The target was the DNA-directed RNA polymerase RPB5 homolog of African swine fever virus.

Target sequence: MAMQKLFTYIYEFIEYRKMVLLEEKVPYDKFVQMVLNTGFFRINAETLNHGIVSVFIFGANGKYVHHGGDMRTLLTNTLNEKKHYEELILIVDKPVLSKKNILDIIVEQRAANPTIVINIYPYHLFCINIPKVSAIPKHKLITQEEAQEFLGREYLQPQDLMQISASDPPVVWLGGRPGDFVQIERPSETAMHAVVIRFITKSKI

Starting minibinder sequence: SEAVEEAIELTERLLRSGIRDGSLKRTLEELLRYFRKARDTGRVLTKVQMVSHLRIHISSTRELIEVLRGEDRRQAERVARELEALLAKVKAAN

Predicted complex (target, then binder):
């Protein structure tokens, strides 16, 4: 069941991002009950900057993912709590990512709250610990300074780099944003370490 | 707040000891910045917040131990032991 995997790996995701839960974990049965009865389950976590990231896991067929007005009210009320929100993460069933009425609300809320990152992602990004998959090479965010040193040394501009979407699974797990740089390290069977740097670009949503 | 000041002092001392590895240095700088910001803004950190962030950074340090060699590995091992000692002290406090 996707809900069991979501419950397991969302907490691993939070830990991977070096965030700390602000409430105790609930038992899985409570998580399921909240998603079914309320339409979502919410996790609040503290970042290294003492800001808040709120993760919302929506049920596949609840009112919040069918009706833009319900989604608008939820996000507006959340953001009016006057807390130090850094990011809202909305985790939904994949078909929701094609619903214009919902996506229009996300765009609206981003415009109204330009200092807060609002992201929407499908369930499958959180049904496995992406960084621990052996077939996935190591990804890490590098600083703008580190990236500029590389670009200068190689006589490159940022547009000369291959791109990676902000919605790419390793980038989502890292918390990378458009304009950031990702270093990708691959083990080499020929004794050459393959290190590439990619520029993070906006996702379609 | 006494635990926060102790954490700041420890991480500052570890950094001053001449950490060579960039990833290990970054791990310590993140932890130091977290505690300094709490002190500077007057935040009262809970035991859970302190324990959780120490555990995260100890885990990161232990991962580095697995791939580092020589002096860099020895530095990481010392950092892990010092942070684990602080963690134990925080967990034991009332």
């Amino acid at each position: 069941m996707a809900m069991q995997k979501l419950f397991t790996y969302i907490y691993e995701f939070i830990e991977y991002r070096k965030m700390v839960l602000l409430e105790e974990k609930v038992p899985y049965d409570k998580f399921v009950q909240m998603v079914l009865n309320t339409g979502f389950f919410r996790i609040n976590a503290e970042t290294l900057n003492h800001g808040i990231v709120s993760v919302f896991i929506f049920g596949a067929n609840g009112k919040y993912v069918h009706h833009g007005g319900d989604m608008r009210t939820l996000l507006t009320n959340t953001l009016n709590e006057k807390k130090h929100y850094e990011e809202l993460i909305l985790i939904v069933d994949k078909p929701v990512l094609s619903k214009k009425n919902i996506l229009d609300i996300i765009v609206e809320q981003r415009a109204a709250n330009p200092t807060i990152v609002i992201n929407i992602y499908p369930y499958h990004l959180f049904c496995i610990n992406i960084p621990k998959v052996s077939a996935i090479p190591k990804h890490k965010l590098i600083t703008q300074e580190e990236a500029q040193e590389f670009l200068g040394r190689e006589y490159l501009q940022p547009q000369d780099l291959m791109q990676i979407s902000a919605s790419d699974p390793p980038v989502v797990w890292l918390g990378g944003r458009p304009g950031d740089f990702v270093q990708i390290e691959r083990p080499s069977e020929t004794a050459m370490h393959a290190v590439v740097i990619r520029f993070i670009t906006k996702s379609k949503i | 707040s006494e635990a926060v000041e102790e954490a700041i002092e420890l991480t500052e001392r570890l950094l001053r000891s001449g950490i060579r590895d960039g990833s290990l240095k970054r791990t310590l700088e993140e932890l130091l910045r977290y505690f300094r910001k709490a002190r500077d803004t007057g935040r009262v950190l809970t035991k859970v917040q302190m324990v959780s962030h120490l555990r995260i950074h100890i885990s990161s340090t232990r991962e580095l131990i697995e791939v580092l060699r020589g002096e860099d590995r020895r530095q990481a091992e010392r950092v892990a032991r010092e942070l684990e000692a602080l963690l134990a002290k925080v967990k034991a406090a009332n």

All structures and effects on binding described here were predicted by computation, and none was measured.

## Variant 1: positions 56 and 85

Once I to V at position 56 and A to E at position 85 were in the binder, predicted affinity was far lower. In the starting design, which remained the baseline, I56 rested against target K18 and A85 had no stable contact. Valine may have been too short to cover the lysine's hydrocarbon stem, but the variant yielded no reliable complex to confirm this.

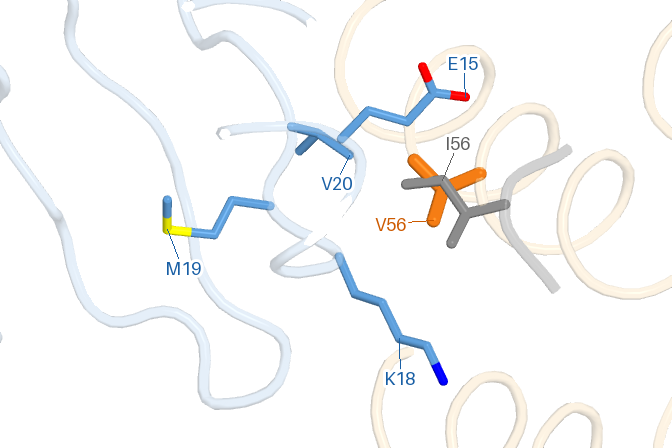
I to V at position 56 near target E15, K18, M19 and V20, with the old side chain gray, the new one orange and target residues blue. In every panel, a dashed line is a polar contact in that particular model; the discussion ignores those that don't recur across predictions.

## Variant 2: positions 43 and 52

The replacements were R to S at position 43 and S to Y at position 52, and the modelled hold was looser. Serine gave up the loop arginine's contact with target H50. Y52 reached target K18, M19 and V20 and hydrogen-bonded to the M19 backbone, but binder Y34 and H53 lost their packing against target E46 and V20, respectively. The losses apparently outweighed the gains.

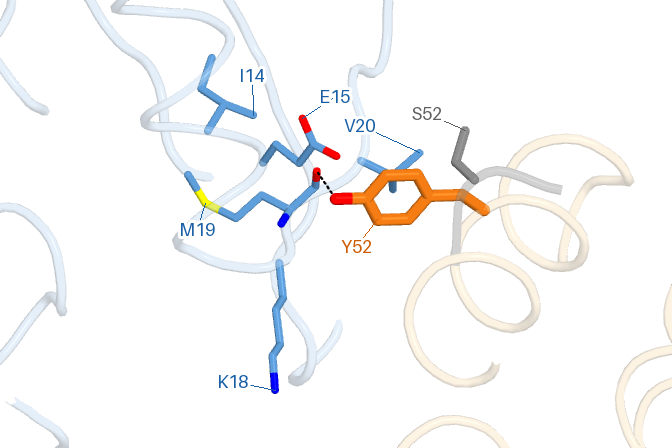
S to Y at position 52, with target I14, E15, K18, M19 and V20.

## Variant 3: positions 34 and 60

Y to W at position 34 with S to T at position 60 was expected to lower affinity sharply. Binder Y34 had lain against target E46, L48 and H50 and hydrogen-bonded to E46, whereas S60 only grazed target K18. Tryptophan, larger and lacking the hydroxyl, may have fitted poorly, though this binder could not be placed with confidence.

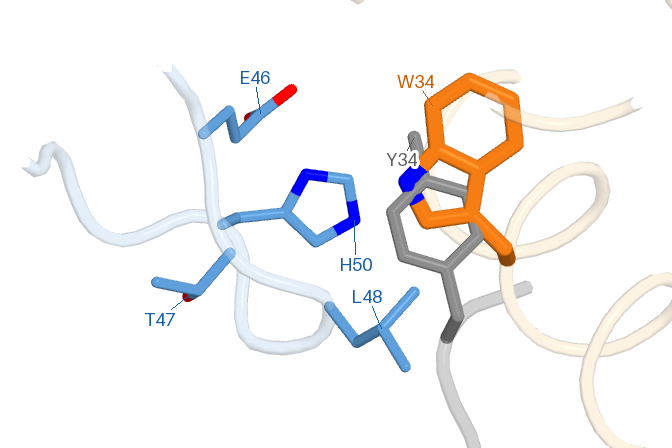
Y to W at position 34, with target E46, T47, L48 and H50.

## Variant 4: positions 34 and 56

The variant with Y to T at position 34 and I to Y at position 56 showed greatly reduced predicted binding. It removed a ring from beside target L48 and H50 and added one where isoleucine had met target K18. Either could have spoiled the fit, and no dependable binding mode emerged.

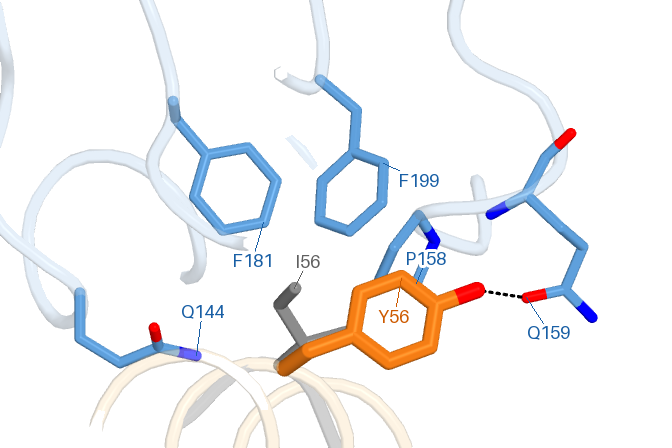
I to Y at position 56, with the baseline overlaid on the new pose near target Q144, P158, Q159, F181 and F199.

## Variant 5: positions 34 and 38

With Y to N at position 34 and A to N at position 38 in place, computed affinity was about unchanged. N34 retained only the contact with target L48, and N38, like alanine, brushed target H50. The binder shifted, losing salt bridges to target K18 and E146 and a hydrogen bond to the N49 backbone. In apparent compensation, its R43 bonded to target E46 and H50, and its V48 met target L21. The baseline was retained.

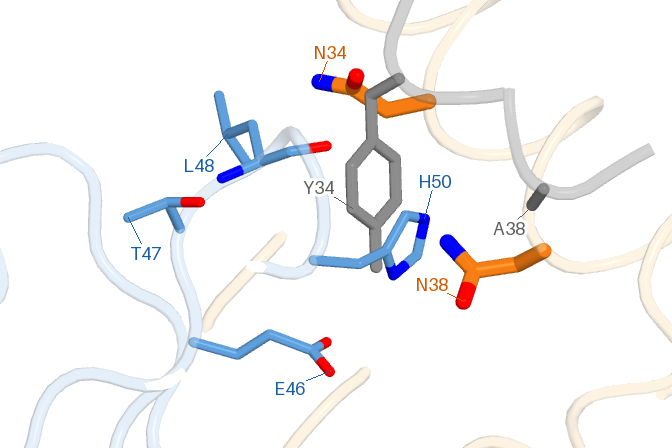
Y to N at position 34 and A to N at position 38, with target E46, T47, L48 and H50.

## Variant 6: positions 30 and 38

Here the replacements were E to K at position 30 and A to V at position 38, and the predicted hold was far looser. Binder E30 had formed a salt bridge with target K18, so lysine may have turned attraction into repulsion. Without a trustworthy structure, crowding by valine near target H50 could not be excluded.

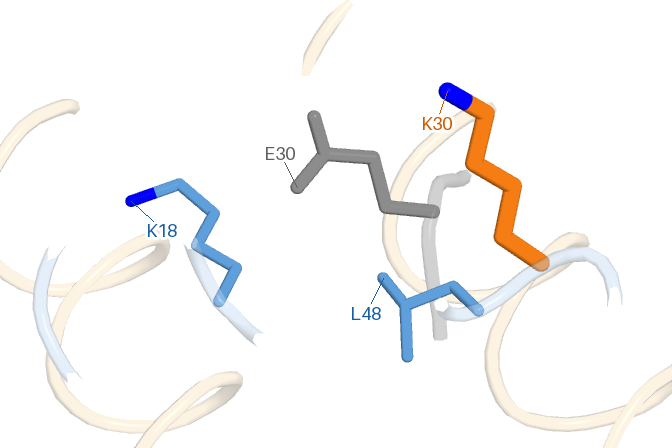
E to K at position 30, with target K18 and L48.

## Variant 7: positions 49 and 60

Q to K at position 49 with S to D at position 60 was expected to leave affinity roughly intact. K49 exchanged a hydrogen bond to target E46 for a salt bridge, and D60 paired with target K18. Polar contacts also formed with target K138 and K140, but binder Y34 let go of E46. Exposed ion pairs often barely repay the cost of shedding water, which may explain the result. Neither replacement was kept.

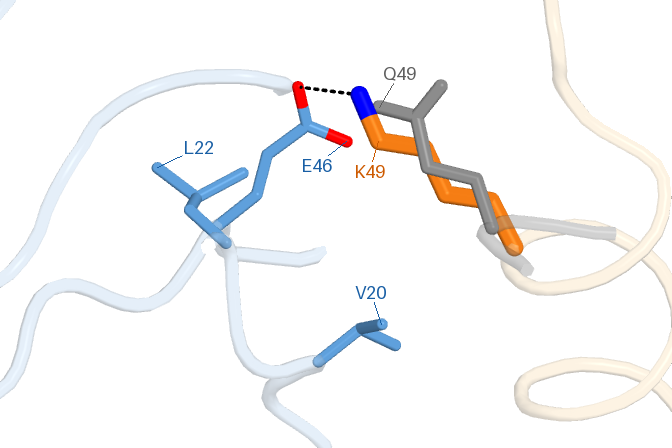
Q to K at position 49, with target V20, L22 and E46.

## Variant 8: positions 49 and 53

The variant with Q to K at position 49 and H to Q at position 53 showed greatly improved predicted binding and became the baseline. K49 again paired with target E46 as binder Y34 released it. Q53 preserved histidine's contact with target V20 and added a hydrogen bond to the K18 backbone. Since K49 had brought no net gain in variant 7, position 53 was the likelier source, perhaps because a slimmer side chain fitted better, though neither replacement was tested alone.

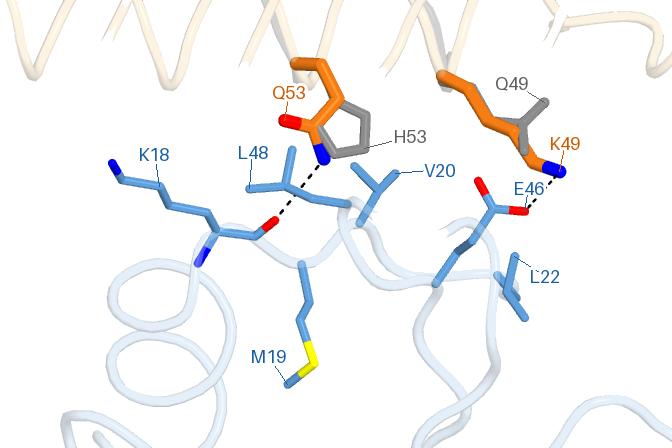
H to Q at position 53 and Q to K at position 49, with target K18, M19, V20, L22, E46 and L48.

## Variant 9: positions 30 and 53

Once E to A at position 30 and Q to V at position 53 were introduced, predicted affinity was slightly higher, and both were carried forward. A30 gave up the contacts with target K18 and L48, and binder R26 lost both a salt bridge to target E146 and a like-charge approach to K140. V53 could not form glutamine's hydrogen bond but offered target V20 a nonpolar partner. Binder Y34 regained its bond to target E46 and reached V20, while binder V48 met target E23. Better packing plausibly offset the lost polar contacts.

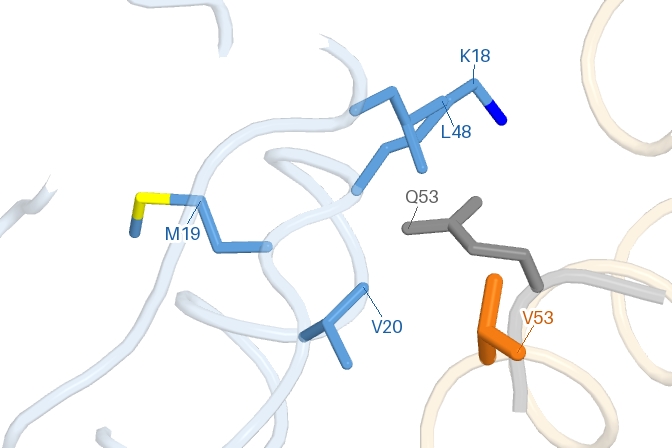
Q to V at position 53, with target K18, M19, V20 and L48.

## Variant 10: positions 37 and 48

The replacements were K to T at position 37 and V to I at position 48, and the computed hold loosened. T37 still touched target H50 but lost lysine's hydrogen bond to the N49 backbone, probably for lack of reach. I48 met target L21, E23 and E24 as valine had, while binder S52 lost its packing against L21. Either loss could have contributed.

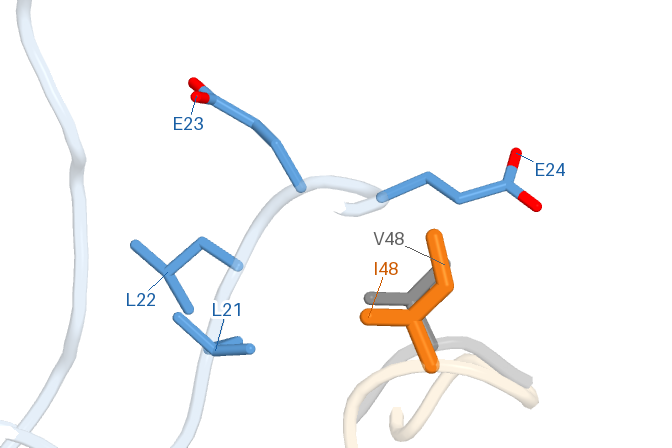
V to I at position 48, with target L21, L22, E23 and E24.

## Variant 11: positions 37 and 48

K to R at position 37 with V to T at position 48 was expected to lower affinity severely. Arginine kept the charge but brought a broader tip to the site by target N49 and H50, and threonine put a hydroxyl where valine had met target L21. The complex was too uncertain to explain why such modest replacements cost so much.

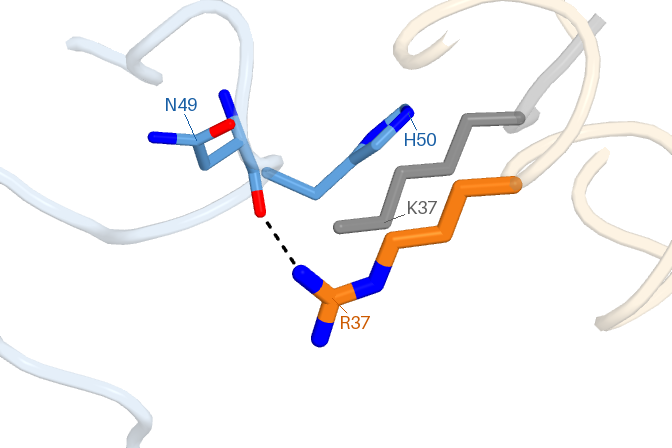
K to R at position 37, with target N49 and H50.

## Variant 12: positions 37 and 57

The variant with K to H at position 37 and H to F at position 57 showed essentially unchanged modelled binding and was not adopted. H37 traded the hydrogen bond to target N49 for one to H50, and F57 leaned on target L48 as histidine had. Binder R55 gained contact with target E15, while Y34 lost its backbone bond to target H50. These exchanges seemed to balance.

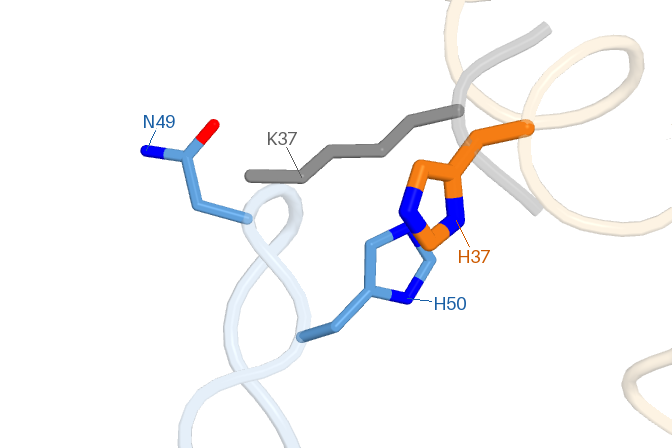
K to H at position 37, with target N49 and H50.

## Variant 13: positions 11 and 49

With T to I at position 11 and K to P at position 49 in the sequence, predicted affinity was higher, giving a new baseline. Proline only skimmed target V20, L21 and L22 and surrendered the salt bridge to E46. Binder R43 took over that bridge and hydrogen-bonded to target H50, and binder V48 gained contact with target L22. Removing lysine may have freed E46 for the arginine. Position 11 had no stable target contact before or after, but an effect through the binder's fold remained possible.

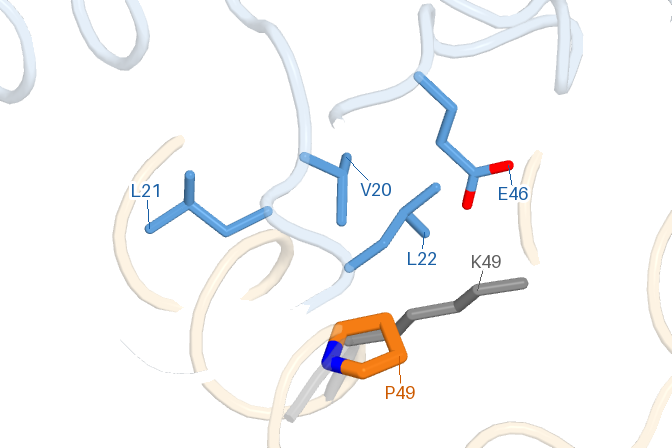
K to P at position 49, with target V20, L21, L22 and E46.

## Variant 14: positions 43 and 53

The replacements were R to T at position 43 and V to Y at position 53, and the modelled hold was much looser, with no reliable placement of the binder. Short, neutral threonine could not reproduce arginine's salt bridge to target E46, and tyrosine may have been too bulky against target V20. Their effects could not be separated.

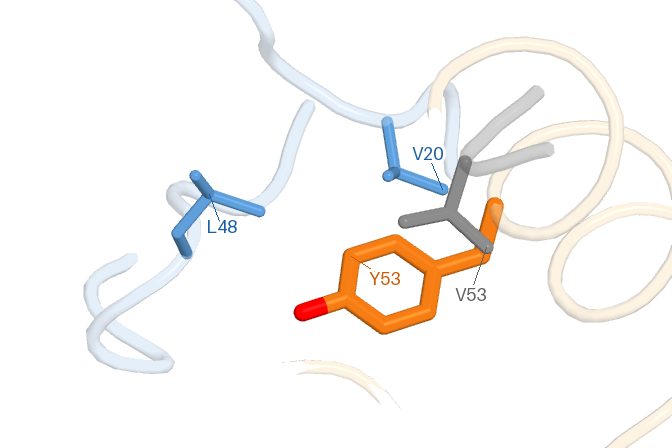
V to Y at position 53, with target V20 and L48.

## Variant 15: positions 49 and 57

P to Q at position 49 with H to I at position 57 was expected to leave affinity much as it was, so the baseline stood. Q49 lay more fully against target V20 and L22, and binder I56 reached target E15. In apparent exchange, I57 scarcely met target L48, binder V48 lost target L21 and L22, and binder S60 lost a hydrogen bond to target K18.

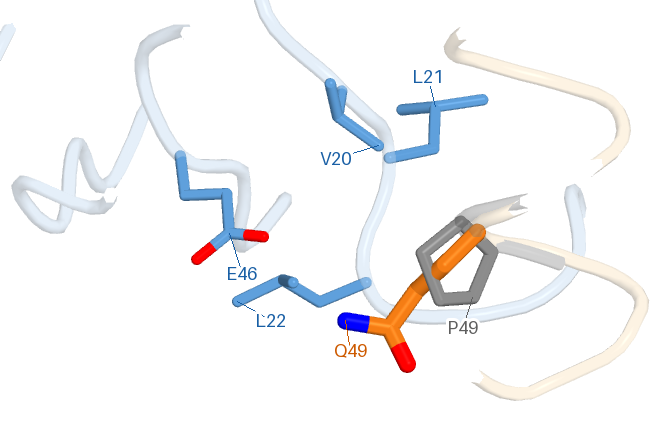
P to Q at position 49, with target V20, L21, L22 and E46.

## Variant 16: positions 34 and 52

The variant with Y to S at position 34 and S to V at position 52 showed far weaker predicted binding and no well-defined complex. Serine was presumably too small to span target V20, E46, L48 and H50 as Y34 had. Binder S52 had hydrogen-bonded to the backbone of target L21, a close approach that branched, nonpolar valine may have disrupted.

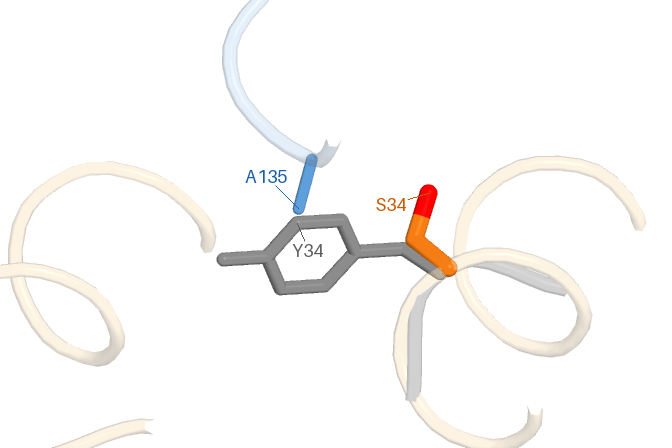
Y to S at position 34, with the baseline overlaid on the new pose near target A135.

## Variant 17: positions 34 and 56

Once Y to L at position 34 and I to Y at position 56 were present, computed affinity was far lower and the binder's placement uncertain. Leucine lacked a hydroxyl for target E46, and tyrosine may have crowded target K18 and V20, where I56 had fitted. As in variant 4, the two effects were confounded.

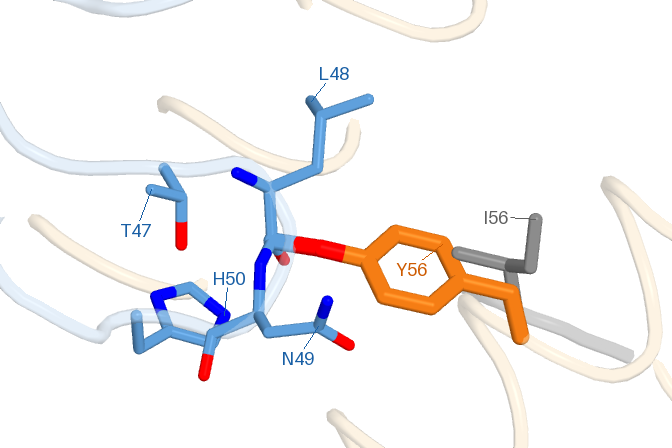
I to Y at position 56, with the baseline overlaid on the new pose near target T47, L48, N49 and H50.

## Variant 18: positions 48 and 52

The replacements were V to H at position 48 and S to F at position 52, and the predicted hold was far looser. Both original side chains were small and together lay along target V20 to E24. Two rings may have kept the binder's third helix away from this loop, although no credible structure showed it.

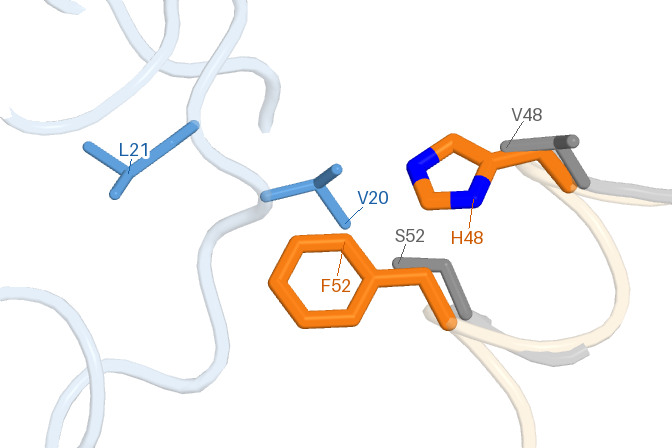
S to F at position 52 and V to H at position 48, with the baseline overlaid on the new pose near target V20 and L21.

## What the predictions favored

The best design was variant 13, predicted to bind far better than the start through a confidently modelled interface. Its net replacements were T to I at position 11, E to A at position 30, Q to P at position 49 and H to V at position 53.

Final sequence: SEAVEEAIELIERLLRSGIRDGSLKRTLEALLRYFRKARDTGRVLTKVPMVSVLRIHISSTRELIEVLRGEDRRQAERVARELEALLAKVKAAN

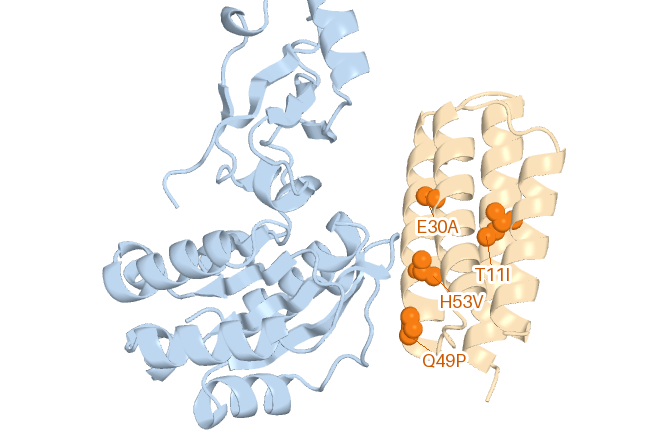
The final complex, with the target pale blue, the binder pale orange and side chains that differ from the start as orange spheres.

Around target E46 to H50, the predictions favored tyrosine at binder position 34 for packing and hydrogen bonding, a hydrogen-bonding residue with reach at 37 (lysine or histidine), and arginine at 43 to pair with E46. Along target K18 to E24, they favored aliphatic side chains at binder positions 48, 53 and 56, and a small serine at 52 to meet the target backbone. Binder R55, H57 and S60 completed the interface at target E15, L48 and K18, respectively, with positions 49 and 57 accepting several kinds of residue.

The predictions disfavored large rings at binder positions 48, 52, 53 and 56, a positive charge at 30, removal of R43 and most replacements of Y34, although each warning rested on paired replacements. Extra salt bridges did not reliably improve predicted binding. The favored binder laid compact side chains against the loop around target V20 and reached E46 and H50 with longer, polar ones.